Edits to a minibinder against FlgN

The target is the bacterial flagellar export chaperone FlgN.

Target sequence: MPETHSETAATIARILADLIAEHETLLQAARAHRAALARADRAAIAEAIRAQADSIERIRDLDTLRRNTFGQTISVLDLAATLPDAPRRRVLELAARLREIIQSVRDEQNIVAIASQSLLAHMEGMLQQVAARLNHAGTYGRLGRVDACSTVVSGIDLTR

Starting binder sequence: MSMLEKIEKKEEEFKNNKDISKEERKDLEKTFKVLYFYYEIDEDVETAFKTYFKKYENNFGKIL

In silico complex, binder last:
């Protein structure tokens, strides 16, 4: 627990700065995820998913640190109100920046979520093609063999 | 039926099909790997985002 106003200001400013940095990392990973979907690049998709999950975990740890340090219910605004003018302004500026980048992350995640729903619809089409191949295998050879998996991801309008 | 259940059921039908050529079997095996990959691709991240942002929204006034 911080023991002085100076220690309180330094600790919350550090946590906010770290949260901002991790949200910037998360945003970059979400954008990489969207771009990888557009290219049907499976290795890049897997890496982007891993990077997003890792960053979300670090953000969760930072928020836990904040709550353990200052209390489960105290707001950054309430904490800032206890500080002298200069450190209070710095904390409030960091909080505002964090709010802005959280909104950017939310906006990007919404685009990725829409792409995920489109992918599920396309997977149903892939299953129908598999069914047709199973029904016709051995009788008429391979029914309409096209690289359906590659075509499916490439055909999804995730970036357009 | 969930998308995972649909994939699993179709995969069992594939495995039990004796009429599939050697090369077509290899191709379909790759297709199922892609299906499982696509199924898992956003679910973990989307669930983590929903959980985190729901929790974060509950605490936004306390953080900001």
């Amino acid at each position: 627990m911080p023991e002085t106003h100076s220690e309180t200001a330094a600790t919350i400013a550090r946590i906010l700065a770290d949260l901002i940095a991790e949200h910037e990392t998360l945003l970059q990973a979400a954008r990489a995820h969207r771009a990888a979907l557009a290219r049907a690049d499976r290795a890049a998709i897997a890496e982007a998913i891993r990077a997003q999950a890792d960053s979300i975990e670090r953000i969760r740890d930072l928020d836990t640190l904040r709550r353990n340090t200052f209390g489960q219910t105290i707001s950054v605004l309430d904490l800032a109100a206890t500080l002298p003018d200069a450190p209070r302004r710095r904390v409030l500026e960091l909080a505002a920046r964090l709010r802005e980048i959280i909104q950017s992350v939310r906006d990007e995640q919404n685009i990725v979520a829409i792409a995920s729903q489109s992918l599920l619809a396309h997977m149903e089409g892939m299953l129908q093609q598999v069914a047709a191949r199973l029904n016709h295998a051995g009788t008429y050879g391979r029914l309409g063999r096209v690289d359906a998996c590659s075509t499916v991801v490439s055909g999804i309008d995730l970036t357009r | 039926m969930s998308m995972l259940e649909k994939i699993e059921k179709k995969e069992e039908e594939f495995k039990n099909n004796k009429d599939i050529s050697k090369e077509e079997r290899k191709d379909l095996e790759k297709t199922f790997k892609v299906l499982y990959f696509y199924y898992e691709i956003d679910e973990d991240v989307e669930t983590a985002f929903k959980t985190y942002f729901k929790k974060y929204e509950n605490n936004f006034g306390k953080i900001l």

All structures and changes in binding described here are predictions, not measurements.

1. The first candidate combines L28E and T31Y in the binder's second helix. Leu28 rests against the target's Val130 and Arg133, while Thr31 grazes its Met126 and Val130. The pair is predicted to make the design bind worse than the starting sequence, which remains the baseline. No reliable pose emerges. A carboxylate beside Val130 or a crowded tyrosine ring could be responsible, but the edits cannot be separated.

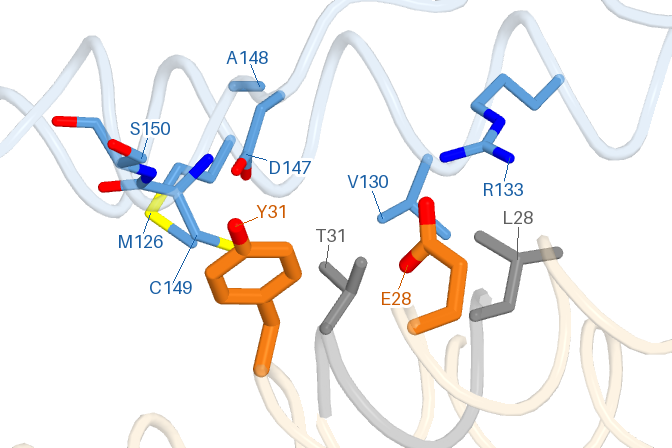
L28E and T31Y laid onto the earlier pose near target Met126, Val130 and Arg133, with old side chains gray, new ones orange and target residues blue. In every panel, a dashed line is a polar contact in that particular model; only those that persist from model to model count as bonds in the text.

2. I7V shortens a first-helix side chain that lies against the target's Leu127. Placed in the baseline, it shifts predicted binding unfavorably. The model cannot place this candidate with confidence; perhaps valine lacks the reach to cover the leucine.

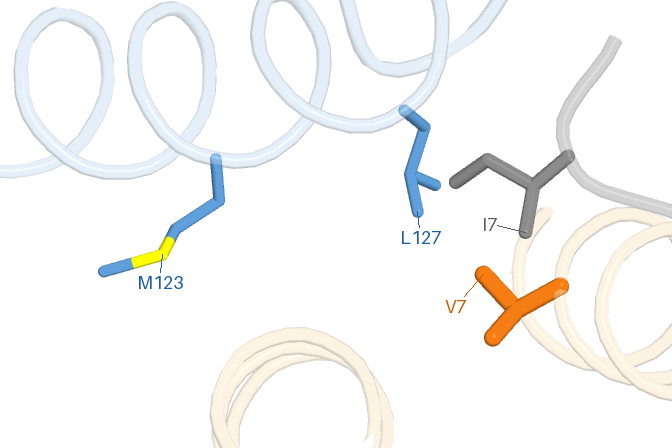
I7V beside target Met123 and Leu127.

3. E13I replaces a first-helix glutamate that only brushes the target's Leu134. The edit makes computed binding weaker. Isoleucine might seem a natural neighbor for leucine, but there is no dependable pose, and the contacts do not explain the loss.

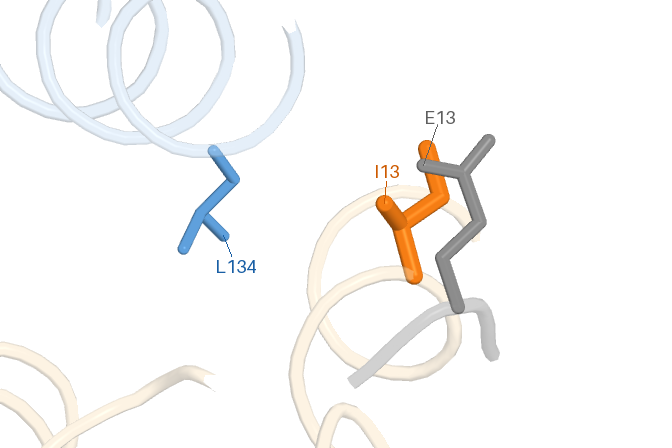
E13I beside target Leu134.

4. V34P changes a second-helix valine that leans on the target's Arg42. According to the prediction, it makes the binder worse at holding FlgN. The complex is left uncertain. Proline has no amide hydrogen to donate and probably disturbs the helix that carries most of the interface.

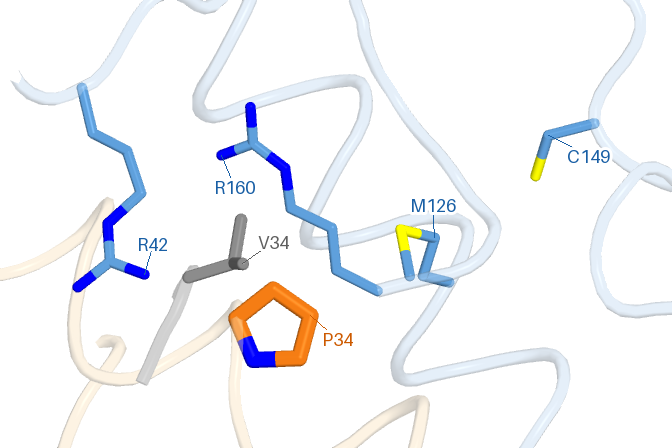
V34P with target Arg42 and Met126.

5. E24Y and Y56V sit far apart on the second helix. Glu24 forms a salt bridge with the target's Arg133, and Tyr56 contacts its His23 and Ile102. Predicted affinity for this candidate goes down. With no trustworthy pose, the lost charge pair and the lost aromatic surface are both plausible causes.

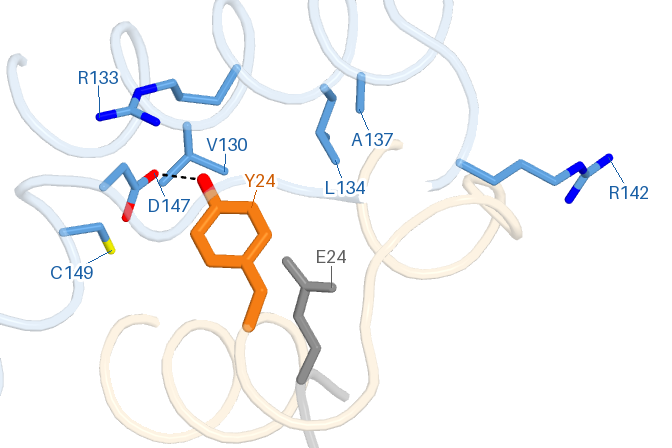
E24Y near target Val130, Arg133 and Leu134.

6. F60Y adds a hydroxyl to a ring near the binder's C terminus that sits against the target's Ile102. This candidate is predicted to bind far more strongly and becomes the baseline. The pose shifts, and Tyr60 lies against the target's Ile59, Arg60 and Asp63, a partly charged patch that plausibly suits a ring with a polar tip. Elsewhere, the binder's Phe37, Tyr38 and Glu40 pick up the target's Ala40, His122 and Arg42, respectively, while binder Tyr56 leaves target Ile102. The gain may therefore owe as much to the reseated helix as to the hydroxyl's immediate surroundings.

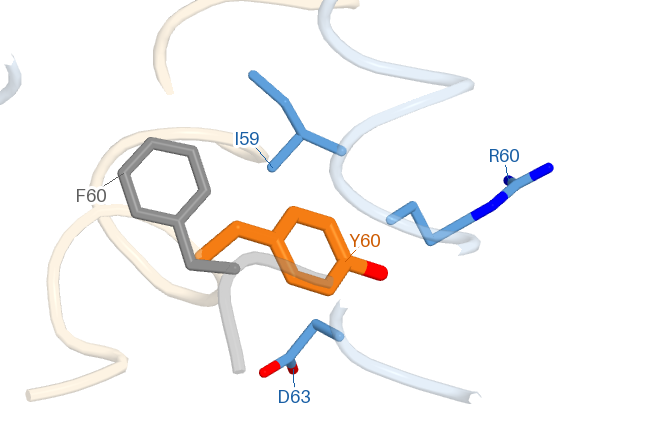
F60Y with target Ile59, Arg60 and Asp63, the old binder laid onto the new pose.

7. F53L removes a second-helix ring that now nestles among the target's His33, Gln52, Ile56 and Gln109. In the model, the edit makes the design bind far worse. Leu53 finds no stable partner, binder Tyr52 moves from target Ala53 to Ile56, and binder Tyr56 loses target Leu26. Leucine seems too small to span this site, with consequences for the neighboring rings.

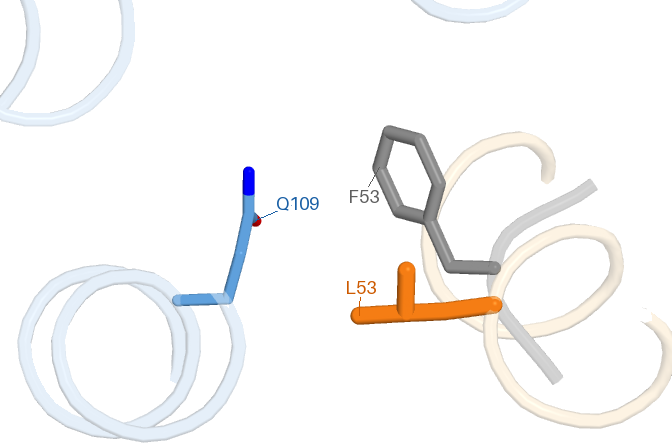
F53L with target Gln109, the old binder laid onto the new pose.

8. Y38N replaces a second-helix tyrosine spread over the target's Leu119, His122, Met123 and Met126. Introduced into the baseline, it moves predicted binding the unfavorable way. Asn38 keeps only Leu119 and Met123, and although the binder's Asp42 and Val45 gain contacts, its Phe53, Glu57 and Tyr60 lose some. A small amide is probably poor cover for this largely nonpolar surface.

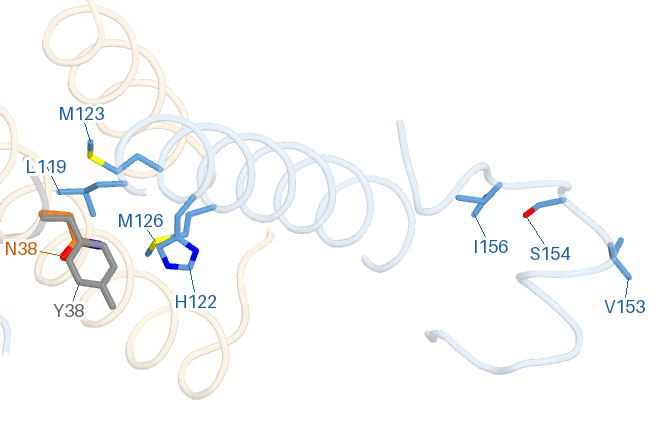
Y38N with target Leu119, His122, Met123 and Met126.

9. E24D and G61N alter opposite ends of the second helix, where Glu24 pairs with the target's Arg133 and Gly61 just reaches its Arg106. Together they make predicted binding much weaker. No convincing pose results. The shorter acid might reach its partner poorly, or asparagine might need room that glycine does not.

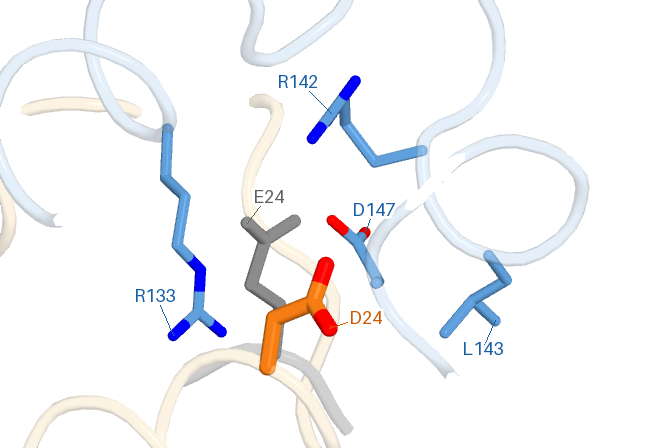
E24D laid onto the earlier pose, near target Arg133 and Arg142.

10. Y39A strips the ring from a second-helix residue in only glancing contact with the target's Met123. The prediction is a binder less able to hold FlgN. Ala39 still grazes Met123, but binder Lys10 loses target Ala131. These small changes hardly explain the result; the tyrosine may help support the binder's own fold.

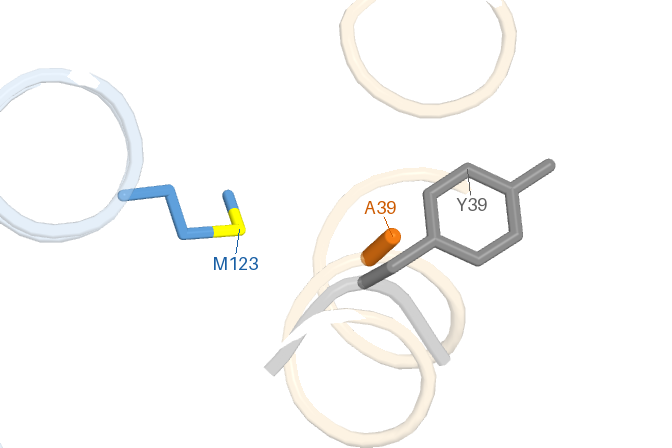
Y39A beside target Met123.

11. E24D returns, now with V34Q. Glu24 bridges to the target's Arg133, and Val34, in the current pose, rests on its Met126. Predicted affinity stays about the same, and the baseline is kept. Asp24 preserves the salt bridge, Gln34 only skims Met126, and the binder's Glu57 and Tyr60 lose some packing. Since aspartate is tolerated here, G61N becomes the likelier culprit in candidate 9.

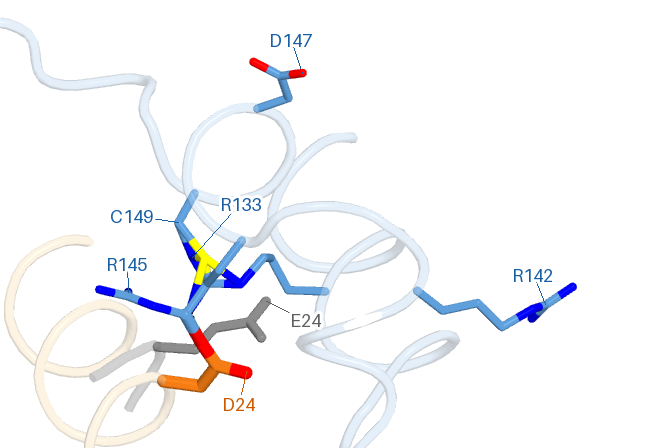
E24D with target Arg133, Arg142 and Arg145.

12. K6F and E23F put a phenylalanine in each helix. Lys6 makes a salt bridge with the target's Glu124, whereas Glu23 has no consistent target partner. The candidate is predicted to bind far less strongly than the baseline. Its placement is unreliable. Losing the charge pair could matter, as could exposing hydrophobic rings to solvent, and neither edit can be singled out.

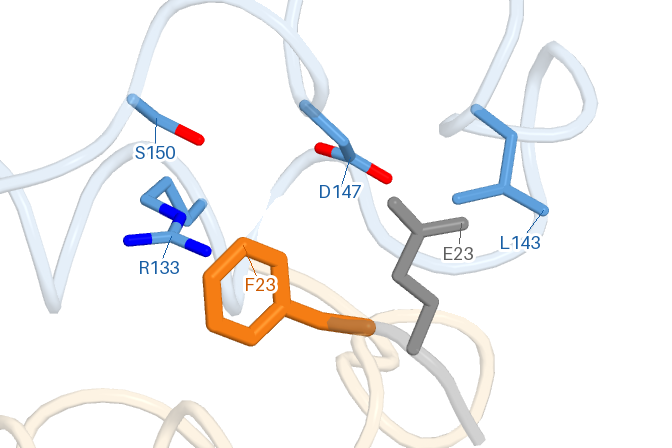
E23F laid onto the earlier pose, near target Arg133 and Leu143.

13. D44L and E57Q each neutralize a second-helix acid. Asp44 forms a salt bridge with the target's Arg42, and Glu57 both pairs with and lies along its Arg106. The edits are predicted to make the design bind better, and both enter the baseline. Leu44 rests against Arg42. Gln57 stays against Arg106, makes a backbone hydrogen bond with it, and also hydrogen bonds to the target's Gln109 and Asn110. An amide both donates and accepts, which may suit this polar cluster, while leucine can use the aliphatic stem of an arginine. Either edit, or both, could supply the gain.

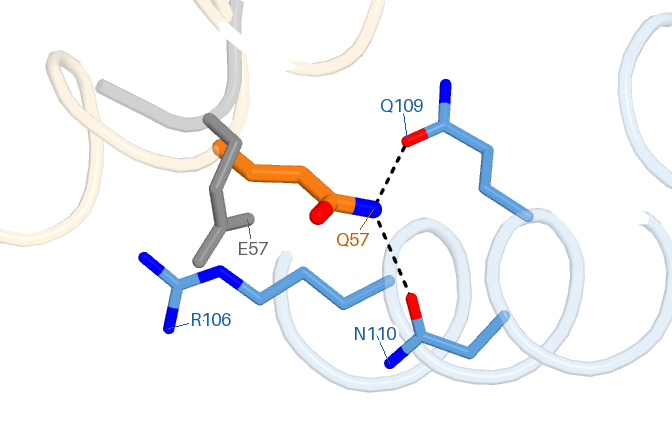
E57Q with target Arg106, Gln109 and Asn110.

14. D27S and L44F change a second-helix aspartate paired with the target's Arg133 and the new leucine on its Arg42. Placed in the baseline, they shift predicted binding sharply for the worse. Ser27 hydrogen bonds to Arg133, Phe44 touches the target's Arg42 and Ile49, and binder Phe37 also reaches Arg42. The extra packing may fail to repay the lost salt bridge, or the larger ring may itself fit awkwardly.

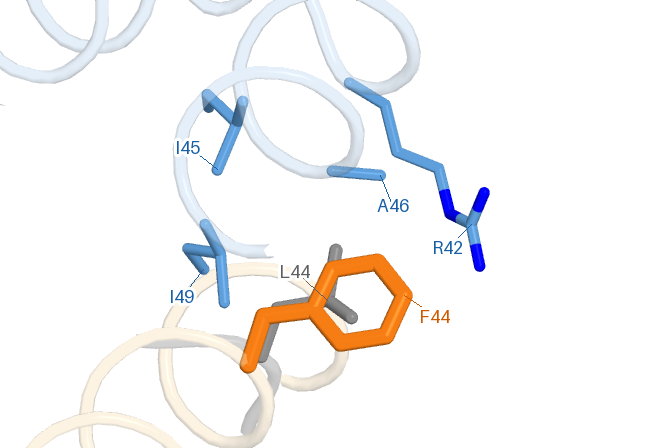
L44F with target Arg42, Ile45, Ala46 and Ile49.

15. I20L comes with E24D. Ile20, in the loop between the binder's helices, touches the target's Leu134, and Glu24 pairs with its Arg133. The edits make computed binding little different and are not carried forward. Leu20 keeps Leu134 and adds target Ala137, while Asp24 retains the salt bridge. Both apparently preserve the chemistry that matters.

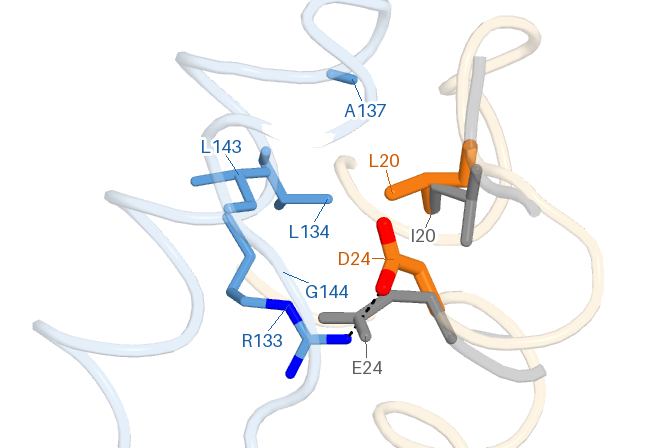
I20L and E24D with target Arg133, Leu134 and Ala137.

16. V34Q and Y38F lie a helical turn apart. Val34 contacts the target's Met126, and Tyr38 covers its Leu119, His122, Met123 and Met126. According to the prediction, the binder holds FlgN about as well as before, so the baseline stands. Phe38 keeps the tyrosine's partners, Gln34 draws back to the edge of Met126, and binder Tyr60 loses target Arg60. As in candidate 11, close packing by Val34 appears dispensable.

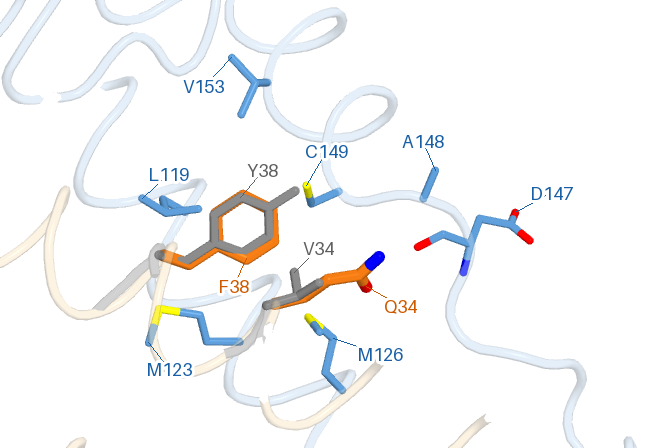
V34Q and Y38F with target Leu119, Met123 and Met126.

17. Y38F alone removes just the hydroxyl from the ring lying over that same target patch. Predicted affinity is essentially unchanged, and the baseline keeps tyrosine. Phe38 again covers the target's Leu119, His122, Met123 and Met126. Set beside the loss with asparagine, this suggests that the ring does the work.

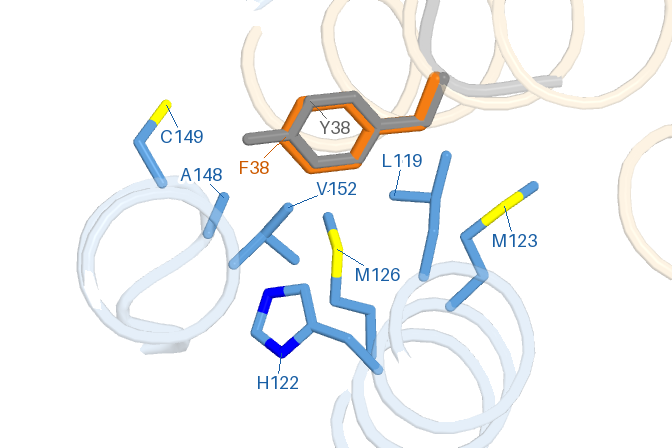
Y38F with target Leu119, His122, Met123 and Met126.

18. L35Q puts an amide where a second-helix leucine meets the target's Met123, Met126 and Leu127. The candidate is expected to bind less strongly than the baseline. Gln35 keeps those neighbors and even adds a hydrogen bond to the backbone of Met123. That bond probably does not repay the cost of taking an amide out of water and into a hydrophobic patch.

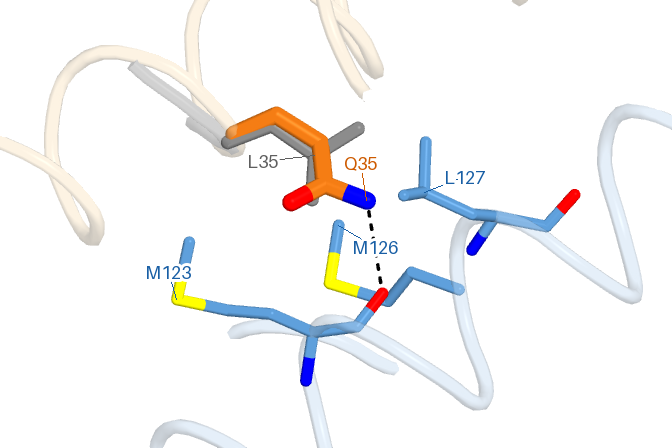
L35Q with target Met123, Met126 and Leu127.

19. F53L is tried on the baseline that now carries Leu44 and Gln57, with Phe53 still among the target's His33, Gln52, Ile56 and Gln109. The edit is predicted to make the design bind worse. Leu53 retains only Gln109. The penalty is milder than in candidate 7, but again leucine seems unable to fill the space the ring occupies.

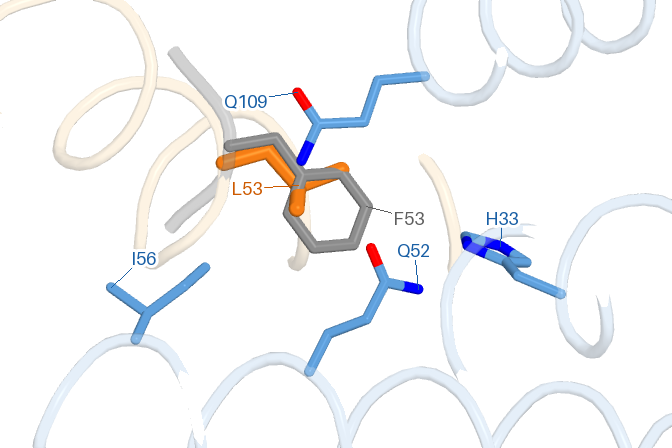
F53L with target His33, Gln52, Ile56 and Gln109.

The best design is candidate 13, carrying D44L, E57Q and F60Y. It is predicted to bind far better than the starting design, and its interface is modelled with confidence.

Final binder sequence: MSMLEKIEKKEEEFKNNKDISKEERKDLEKTFKVLYFYYEIDELVETAFKTYFKKYQNNYGKIL

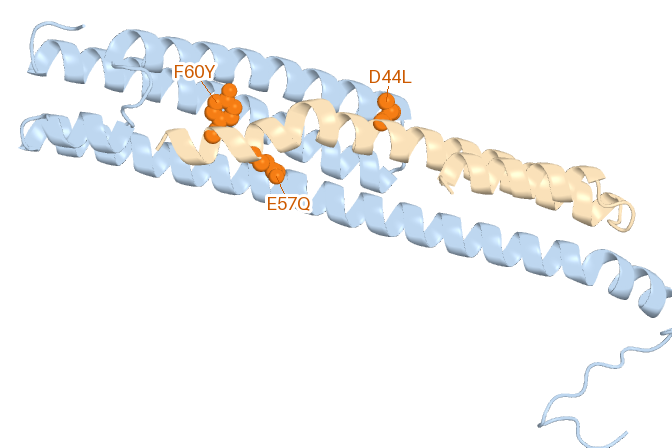
The final complex, with the target pale blue, the binder pale orange and the side chains changed by D44L, E57Q and F60Y as orange spheres.

The predictions favor a binder that covers the target helix from Leu119 to Leu134 with nonpolar side chains: isoleucine at binder position 7, leucine at 35, and tyrosine or phenylalanine at 38. Farther along the binder, they favor phenylalanine over leucine at 53 and, most clearly, tyrosine at 60, facing the target's Ile59, Arg60 and Asp63. Leucine at 44 and glutamine at 57 are preferred, as a pair, to the original acids.

The modelled salt bridges from binder Lys6 to target Glu124, and from binder Glu24 and Asp27 to target Arg133, look worth keeping, although each is removed only alongside another edit. Either acid appears to serve at 24, and there is latitude for leucine at 20 and glutamine at 34. The predictions argue against amides in the hydrophobic patch at 35 or 38, proline within the second helix, and assuming that lightly contacting binder residues such as Glu13, Tyr39 and probably Gly61 are free to change.